Engineer: A tryptophan stands out on one helix of our target, ribosomal RNA large subunit methyltransferase H from Polaromonas naphthalenivorans, and our 68-residue minibinder is modeled against it.

The target sequence is: MRLTIVAVGQKVPDWAQTAYDDYAKRFPPELKVELKAVKTEPRGSKTLENLLAAERTRIEGAIARGCRIVALDERGTAVTTMALAEHLKNWQLSGDDVAIVIGGPDGLDAGFKQSAHQRIRLSDLTLPHAMVRVLLIEQLYRAWSITINHPYHRE

The starting binder is: GLSPEMQALVAAFRRIMKYFLDQGGLGQFADTYSADELAELERALREGSPGHNEFLRRLFRKLARATF

Predicted starting complex, target first:
């Protein structure tokens, strides 16, 4: 299966990019994890709704047809690492390709969130949007390690 | 105690910081953390004891606010 992280924001602190890349290379051939970072819409004269709609267009352009769409939303269902492992197992069993979508500084377009197949959140805390991808990929690797009883999840 | 979700994020933070510690140290975080905080973080990462979770949560939140 392919799992694409679609994230608003092309620039992150160097440490965040380094950590992300280290985890991305650890995934096995049967679980391909990739990142498609799209541009943040410039803040300025546009309304919030128009900003989010523009980012939505870029997000949708990065999602392959037929993907299960999972939106990261601060009001989504809270997931533990164990719950994420159960989701990952089910996605692999059903043969789904998955797009996990991370919004920009102001979140995701409301219509996009409502159209997503799932809405989840990693924690009750509001996190900076560019930090979420690093935490997400670590949690995905830990979840995968649980599904195969790899020692990583025990550390 | 921390919620299970926060425990998972603190664990993620710990693993990420441990990676940098092992690669050459935590010096790149000197603009975010004080010298005393960096010294205590290094100790917490090497010891791994549950008694550090509140400290790690505080440093995690500090990093999130300061660098993003």
């Amino acid at each position: 299966m392919r799992l694409t992280i679609v994230a608003v924001g092309q620039k992150v602190p160097d440490w965040a990019q380094t950590a992300y890349d280290d985890y991305a290379k650890r995934f096995p051939p049967e679980l391909k994890v990739e990142l498609k970072a799209v541009k943040t819409e410039p803040r300025g004269s546009k309304t919030l709704e128009n900003l989010l709609a523009a980012e939505r267009t870029r997000i949708e352009g990065a999602i392959a047809r037929g993907c299960r769409i999972v939106a990261l939303d601060e009001r989504g269902t809270a997931v533990t690492t164990m719950a994420l492992a159960e989701h990952l197992k089910n996605w692999q069993l059903s043969g789904d390709d998955v797009a996990i979508v991370i919004g920009g500084p102001d979140g995701l377009d409301a219509g996009f969130k409502q159209s997503a197949h799932q809405r989840i959140r990693l924690s009750d805390l509001t996190l900076p949007h560019a930090m979420v991808r690093v935490l997400l990929i670590e949690q995905l690797y830990r979840a995968w390690s649980i599904t195969i009883n790899h020692p990583y999840h025990r550390e | 105690g921390l919620s299970p979700e926060m425990q998972a994020l603190v664990a993620a933070f710990r693993r990420i910081m441990k990676y940098f510690l092992d690669q050459g140290g935590l010096g790149q975080f000197a603009d975010t953390y004080s010298a005393d905080e960096l010294a205590e973080l290094e100790r917490a990462l090497r010891e791994g004891s549950p008694g550090h979770n509140e400290f790690l949560r505080r440093l995690f939140r500090k990093l999130a606010r300061a660098t993003f």

Analyst: The structures are computed, so every effect on binding I describe is a prediction rather than a measurement. Each candidate is compared with the parent sequence, meaning the best design so far.

Engineer: I'm deciding whether to order I16->V + Q28->M. Does it bind better or worse than the parent sequence?

Analyst: Worse; predicted binding drops. The binder's I16, on helix 1, rests against the target's W15, that tryptophan, and V134, while Q28 on helix 2 only grazes W15. Shorter valine may leave a gap, but this candidate has no reliable pose, and neither change is isolated.

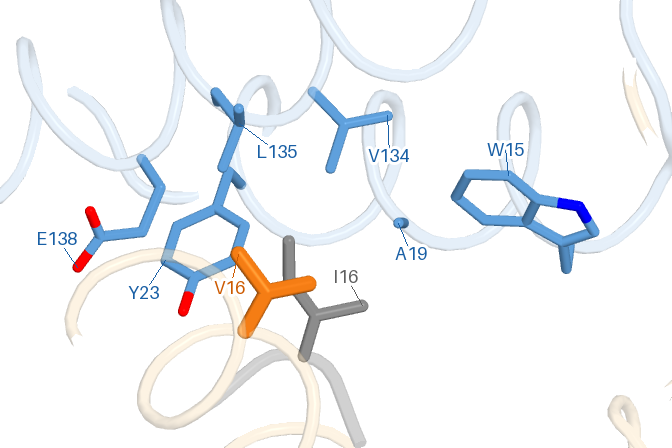
I16->V, with the old side chain gray, the new one orange, and target residues including W15, Y23 and V134 blue. Here and below, any dashes link polar atoms that lie close in one sampled model; the text follows the consensus of the predictions, so the two can differ.

Engineer: What's the likely effect of F60->Y?

Analyst: Likely no real change, so the parent sequence stays. F60, on binder helix 4, lies against the target's hydrophobic L127, M131 and L135. Tyrosine loses L135 but retains the others, which may be enough.

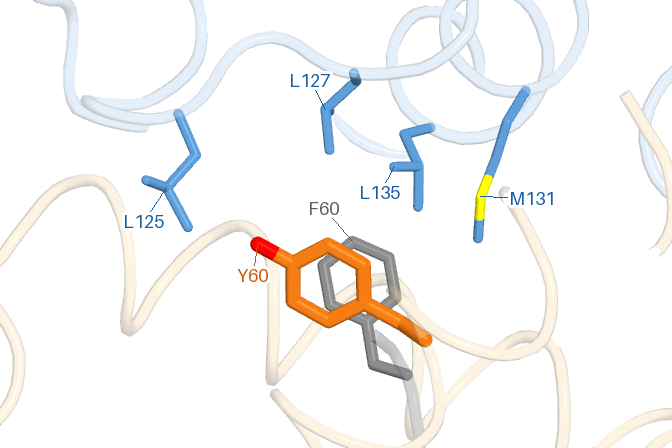
F60->Y beside target residues L125, L127, M131 and L135.

Engineer: If we swap in F29->E + A64->M, does the binder hold on any differently?

Analyst: Yes, it is predicted to lose some hold. The binder's F29, on helix 2, meets target W15, and its A64, on helix 4, sits against target P128 and M131. The candidate cannot be placed with confidence. A charge beside the tryptophan or crowding from methionine could each be responsible.

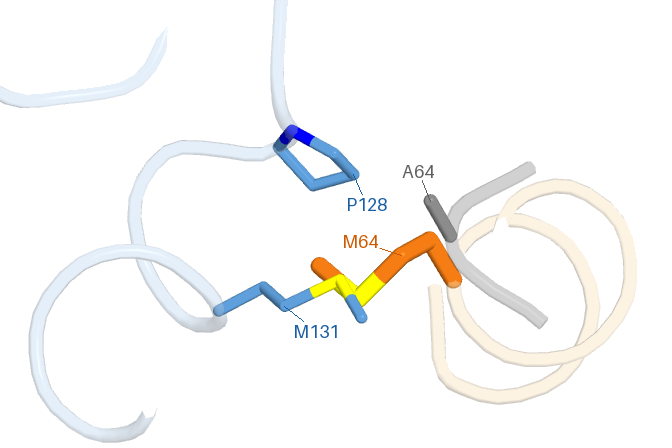
A64->M laid onto the parent sequence's pose, near target P128 and M131.

Engineer: State how Y19->R alters the interaction.

Analyst: The predicted interaction is enhanced, and this becomes the parent sequence. On binder helix 1, tyrosine leans on the target's T18 and D22. Arginine instead forms a salt bridge with D22 and lies along target Y23 and R26. I infer that pairing with the acid outweighs having the positive R26 nearby. The binder's R15 also gains a salt bridge to target E138, while its A8 loses a backbone hydrogen bond to target Q139.

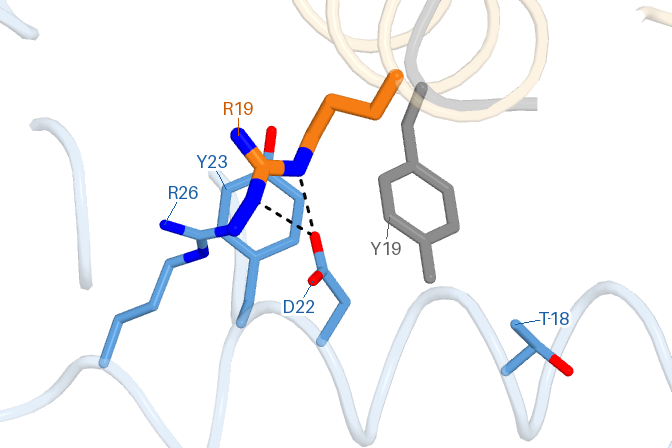
Y19->R among target residues T18, D22, Y23 and R26.

Engineer: Does A12->G + I16->M make this a better binder?

Analyst: No, a far worse one, by prediction. In the parent sequence, both helix 1 residues touch target E138. Glycine tends to destabilize helices, and methionine is more flexible than isoleucine, but without a trustworthy pose I can't say whether either effect explains the loss.

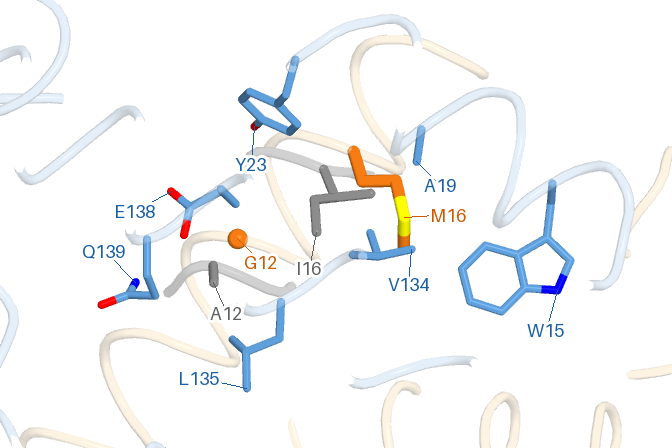
A12->G + I16->M with target residues including W15, Y23, E138 and Q139.

Engineer: Before I order E5->D + F29->W, does it bind better or worse?

Analyst: Far worse; computed binding drops sharply, and no dependable pose emerges. E5, early in binder helix 1, touches target A78 and sits near the acidic D124; aspartate keeps that charge with less reach. Tryptophan at binder position 29 may be too bulky against target W15, though the pair leaves the cause open.

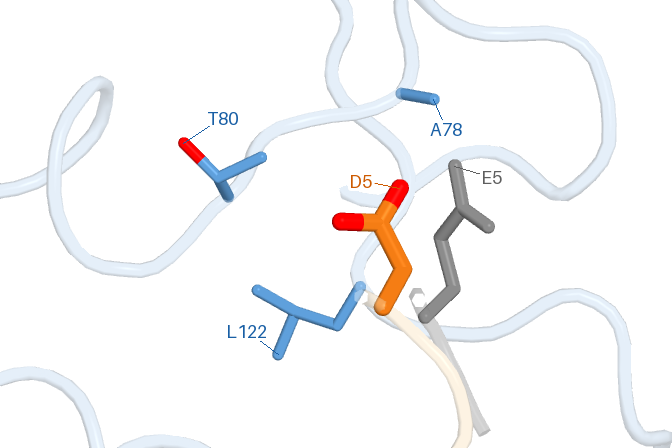
E5->D near target residues A78, T80 and L122.

Engineer: What should I expect from F29->N?

Analyst: Likely a large loss in binding, this time attributable to one position. The binder's phenylalanine offers a broad nonpolar surface to target W15. The candidate's placement is uncertain, but small, polar asparagine presumably cannot replace that surface.

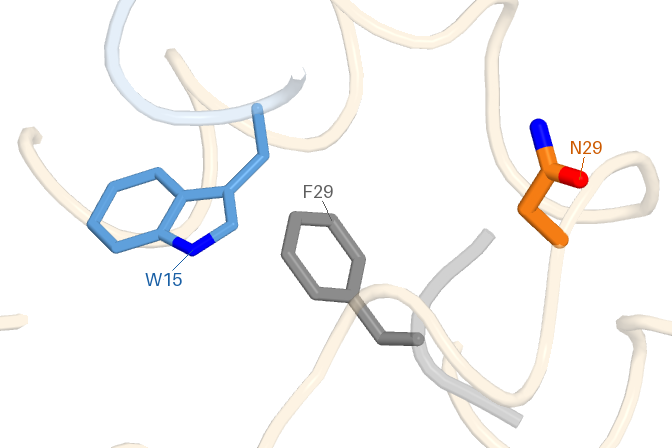
F29->N laid onto the parent sequence's pose, beside target W15.

Engineer: With L9->V swapped in, does the binder hold on differently?

Analyst: Yes, its modeled hold weakens. L9, on binder helix 1, reaches the target's L122, S123 and L135, whereas valine keeps only S123. The shorter side chain seems to underfill this spot, and a new contact between binder F60 and target L125 doesn't make up for it.

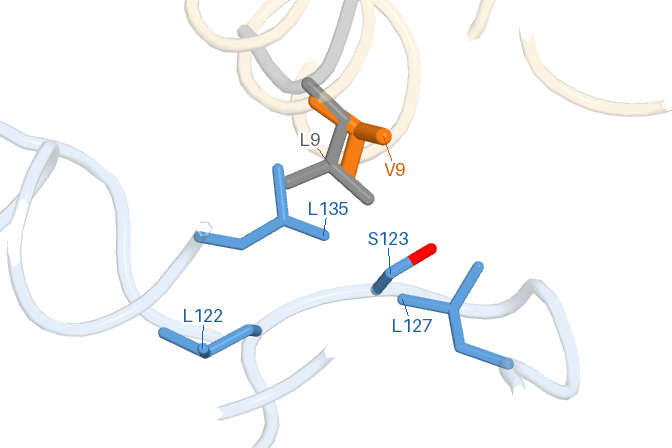
L9->V among target residues L122, S123, L127 and L135.

Engineer: Tell me how M6->F + R19->Y alters the interaction.

Analyst: The predicted interaction is diminished, with no convincing pose. Restoring tyrosine removes the charge that pairs with target D22, which plausibly contributes. M6, on binder helix 1, rests on target L125, and I can't separate out what phenylalanine does there.

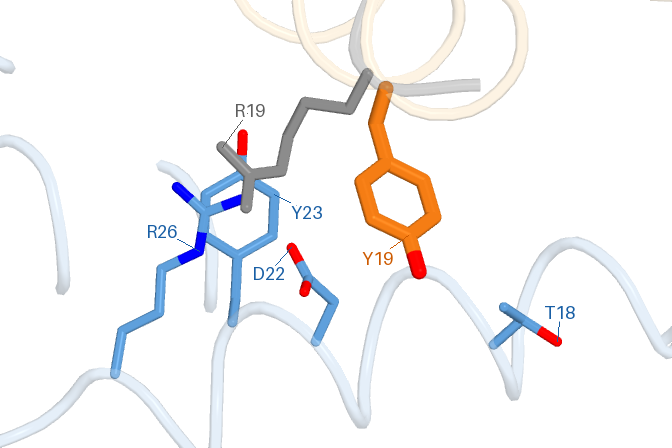
R19->Y beside target residues T18, D22, Y23 and R26.

Engineer: Is the binder any better with F29->P?

Analyst: No, it is expected to be far worse, and its position on the target is unresolved. Proline removes the aromatic ring that meets target W15. It also lacks a backbone amide hydrogen, so it may distort binder helix 2.

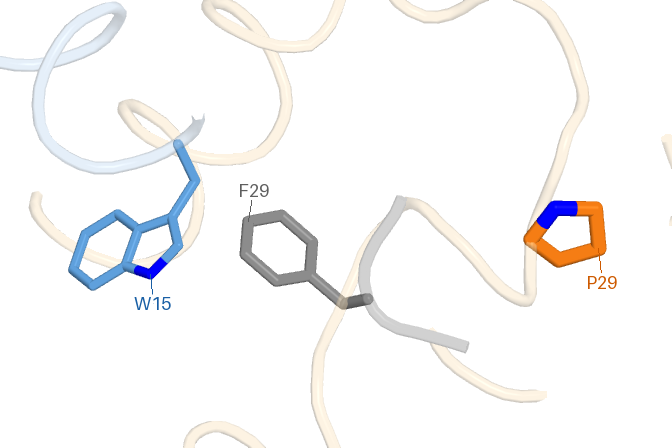
F29->P laid onto the parent sequence's pose, next to target W15.

Engineer: I'm considering ordering A12->S + F68->Q. Better or worse?

Analyst: Far better; predicted binding improves greatly, and both changes enter the parent sequence. Alanine at binder position 12 simply touches target E138. Serine keeps that contact and hydrogen bonds to the target's E138, Q139 and R142, while binder R15 gains a hydrogen bond to the backbone of target H153. At the binder's tail, glutamine rests on target P128 just as phenylalanine does. A small hydroxyl suits the polar patch around E138, making serine a plausible explanation, but no candidate isolates it.

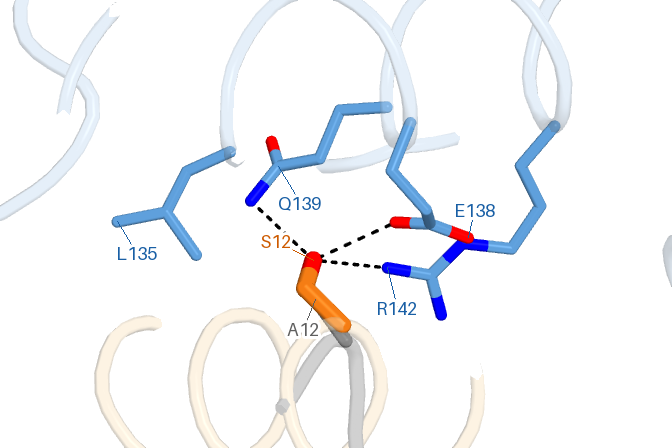
A12->S among target residues L135, E138, Q139 and R142.

Engineer: What's the likely effect of L9->I?

Analyst: Likely no real change, so leucine stays. In this parent sequence, binder L9 contacts target S123, and isoleucine does the same. Taken with valine's result, this suggests that size matters more here than branching.

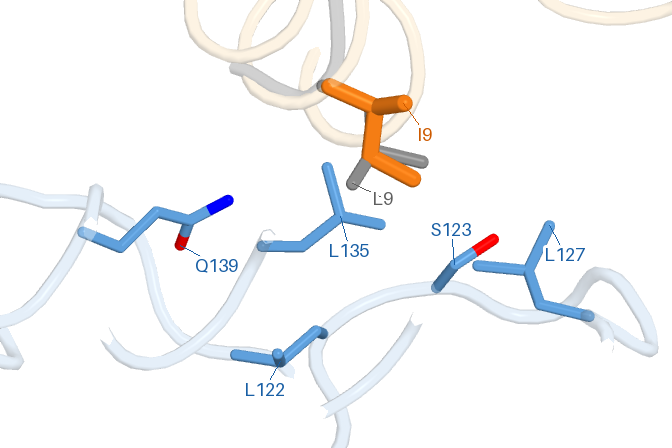
L9->I with target residues including L122, S123 and L135.

Engineer: If we swap in F29->N + T67->N, does the hold change?

Analyst: Yes, the binder is predicted to lose much of its hold, and it has no reliable placement. T67, on binder helix 4, touches target P128 and M131 in the parent sequence. Since F29->N alone is very costly in an earlier candidate, lost packing against target W15 could suffice, and we learn little about position 67.

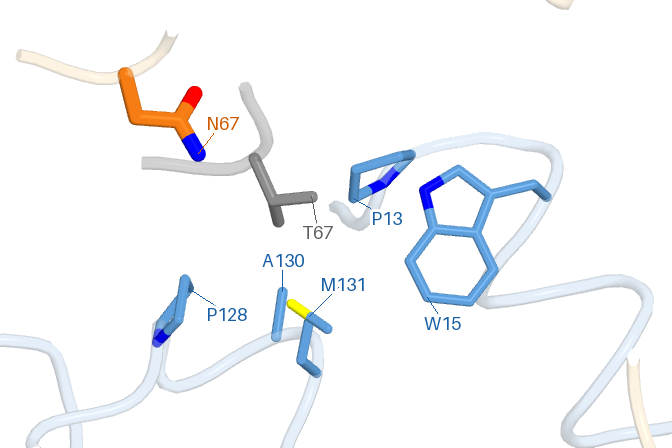
T67->N laid onto the parent sequence's pose, near target residues including P13, P128 and M131.

Engineer: How does E5->W + F20->V alter the interaction?

Analyst: The computed interaction is diminished. Tryptophan at binder position 5 spreads over the target's A78, V79, T80 and D124, but gives up glutamate's salt bridge to R121. Further along helix 1, F20 covers target W15, T18 and A19, while valine reaches only W15. Either loss could matter, even though binder I16 picks up contacts with target W15 and L135.

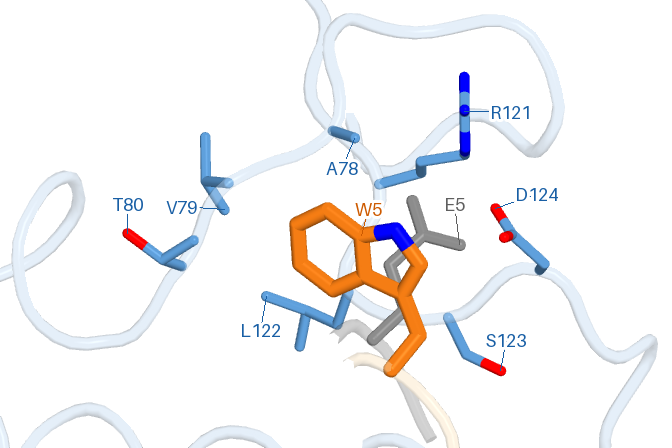
E5->W with target residues including A78, V79, T80, R121 and D124.

Engineer: Does A11->S + F29->L make a better binder?

Analyst: No, it is predicted to be about the same, and neither change is kept. On binder helix 1, serine turns alanine's glancing contact with target R142 into a hydrogen bond, though binder A8 loses its backbone bond to that residue. Leucine still meets target W15, and binder Q28 gains hydrogen bonds to target T18 and the W15 backbone. Position 29 may therefore need a suitably sized hydrophobe more than an aromatic ring, unless those gains mask a cost.

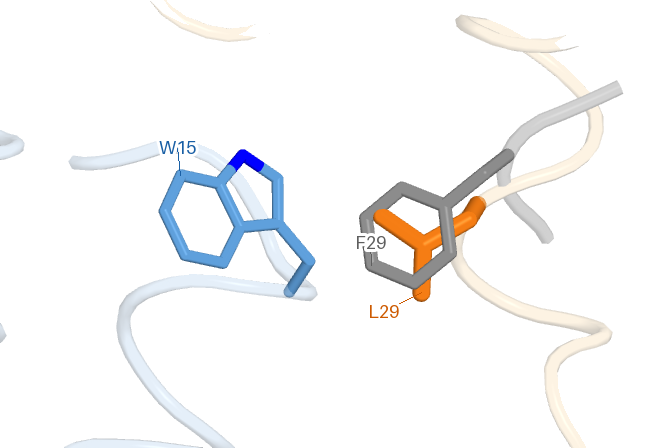
F29->L beside target W15.

Engineer: Suppose I order F60->W. Does it bind better or worse than the parent sequence?

Analyst: Worse; modeled binding drops. Tryptophan keeps the target's L127 and M131 and loses L135. Tyrosine does that too without a penalty, so L135 alone can't explain it. The larger ring may shift the binder, since its R19 also loses contact with target Y23 and R26.

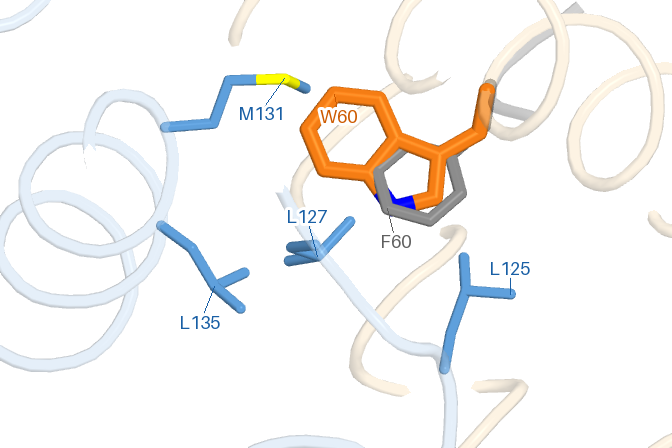
F60->W beside target residues L125, L127, M131 and L135.

Engineer: What's the likely result of G25->K + T32->I?

Analyst: Likely a gain in binding, and both changes are carried forward. Neither original residue on binder helix 2 touches the target consistently; lysine just brushes target T18, and isoleucine target W15. Such light contacts hardly explain the gain. Both replacements favor helices more than the originals, so they may steady this segment. Elsewhere, binder L9 gains target L125 and binder I16 gains target Y23, while binder S12 loses its hydrogen bond to target Q139.

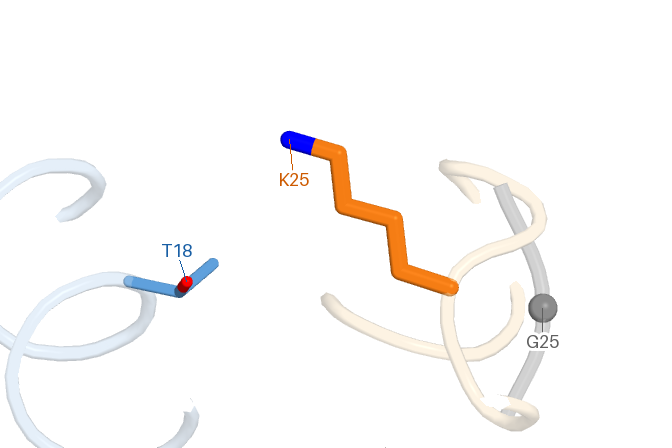
G25->K near target T18, with the old binder laid onto the new pose.

Engineer: Which design ranks best overall?

Analyst: The one carrying A12->S + Y19->R + G25->K + T32->I + F68->Q. It is predicted to bind far better than the start, with a confidently modeled interface.

Its sequence is: GLSPEMQALVASFRRIMKRFLDQGKLGQFADIYSADELAELERALREGSPGHNEFLRRLFRKLARATQ

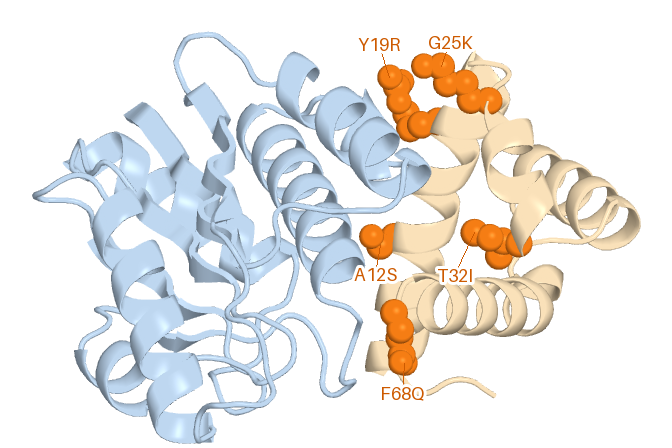
The whole final complex, with the target pale blue, the binder pale orange, and side chains that differ from the start as orange spheres.

Engineer: So what does this target want from a binder?

Analyst: The predictions favor hydrophobic cover around target W15, supplied by the binder's F20, F29 and L63, with leucine apparently tolerated at 29. The target's L127 and M131 suit phenylalanine or tyrosine at binder position 60, with a small A64 nearby. The target's S123 to L125 loop takes binder M6 and a leucine-sized residue at 9.

Along helix 1 they also favor polar partners for the target's acids: arginine at 19 for D22, and serine at 12 with arginine at 15 for E138. The support for S12 comes only together with Q68, just as K25 and I32 are favored only as a pair.

Above all, the predictions argue against asparagine or proline at binder position 29, and also against valine at 9 and tryptophan at 60. Glutamate or tryptophan at 29, glycine at 12, valine or methionine at 16, valine at 20 and methionine at 64 deserve caution, though each appears only alongside another change.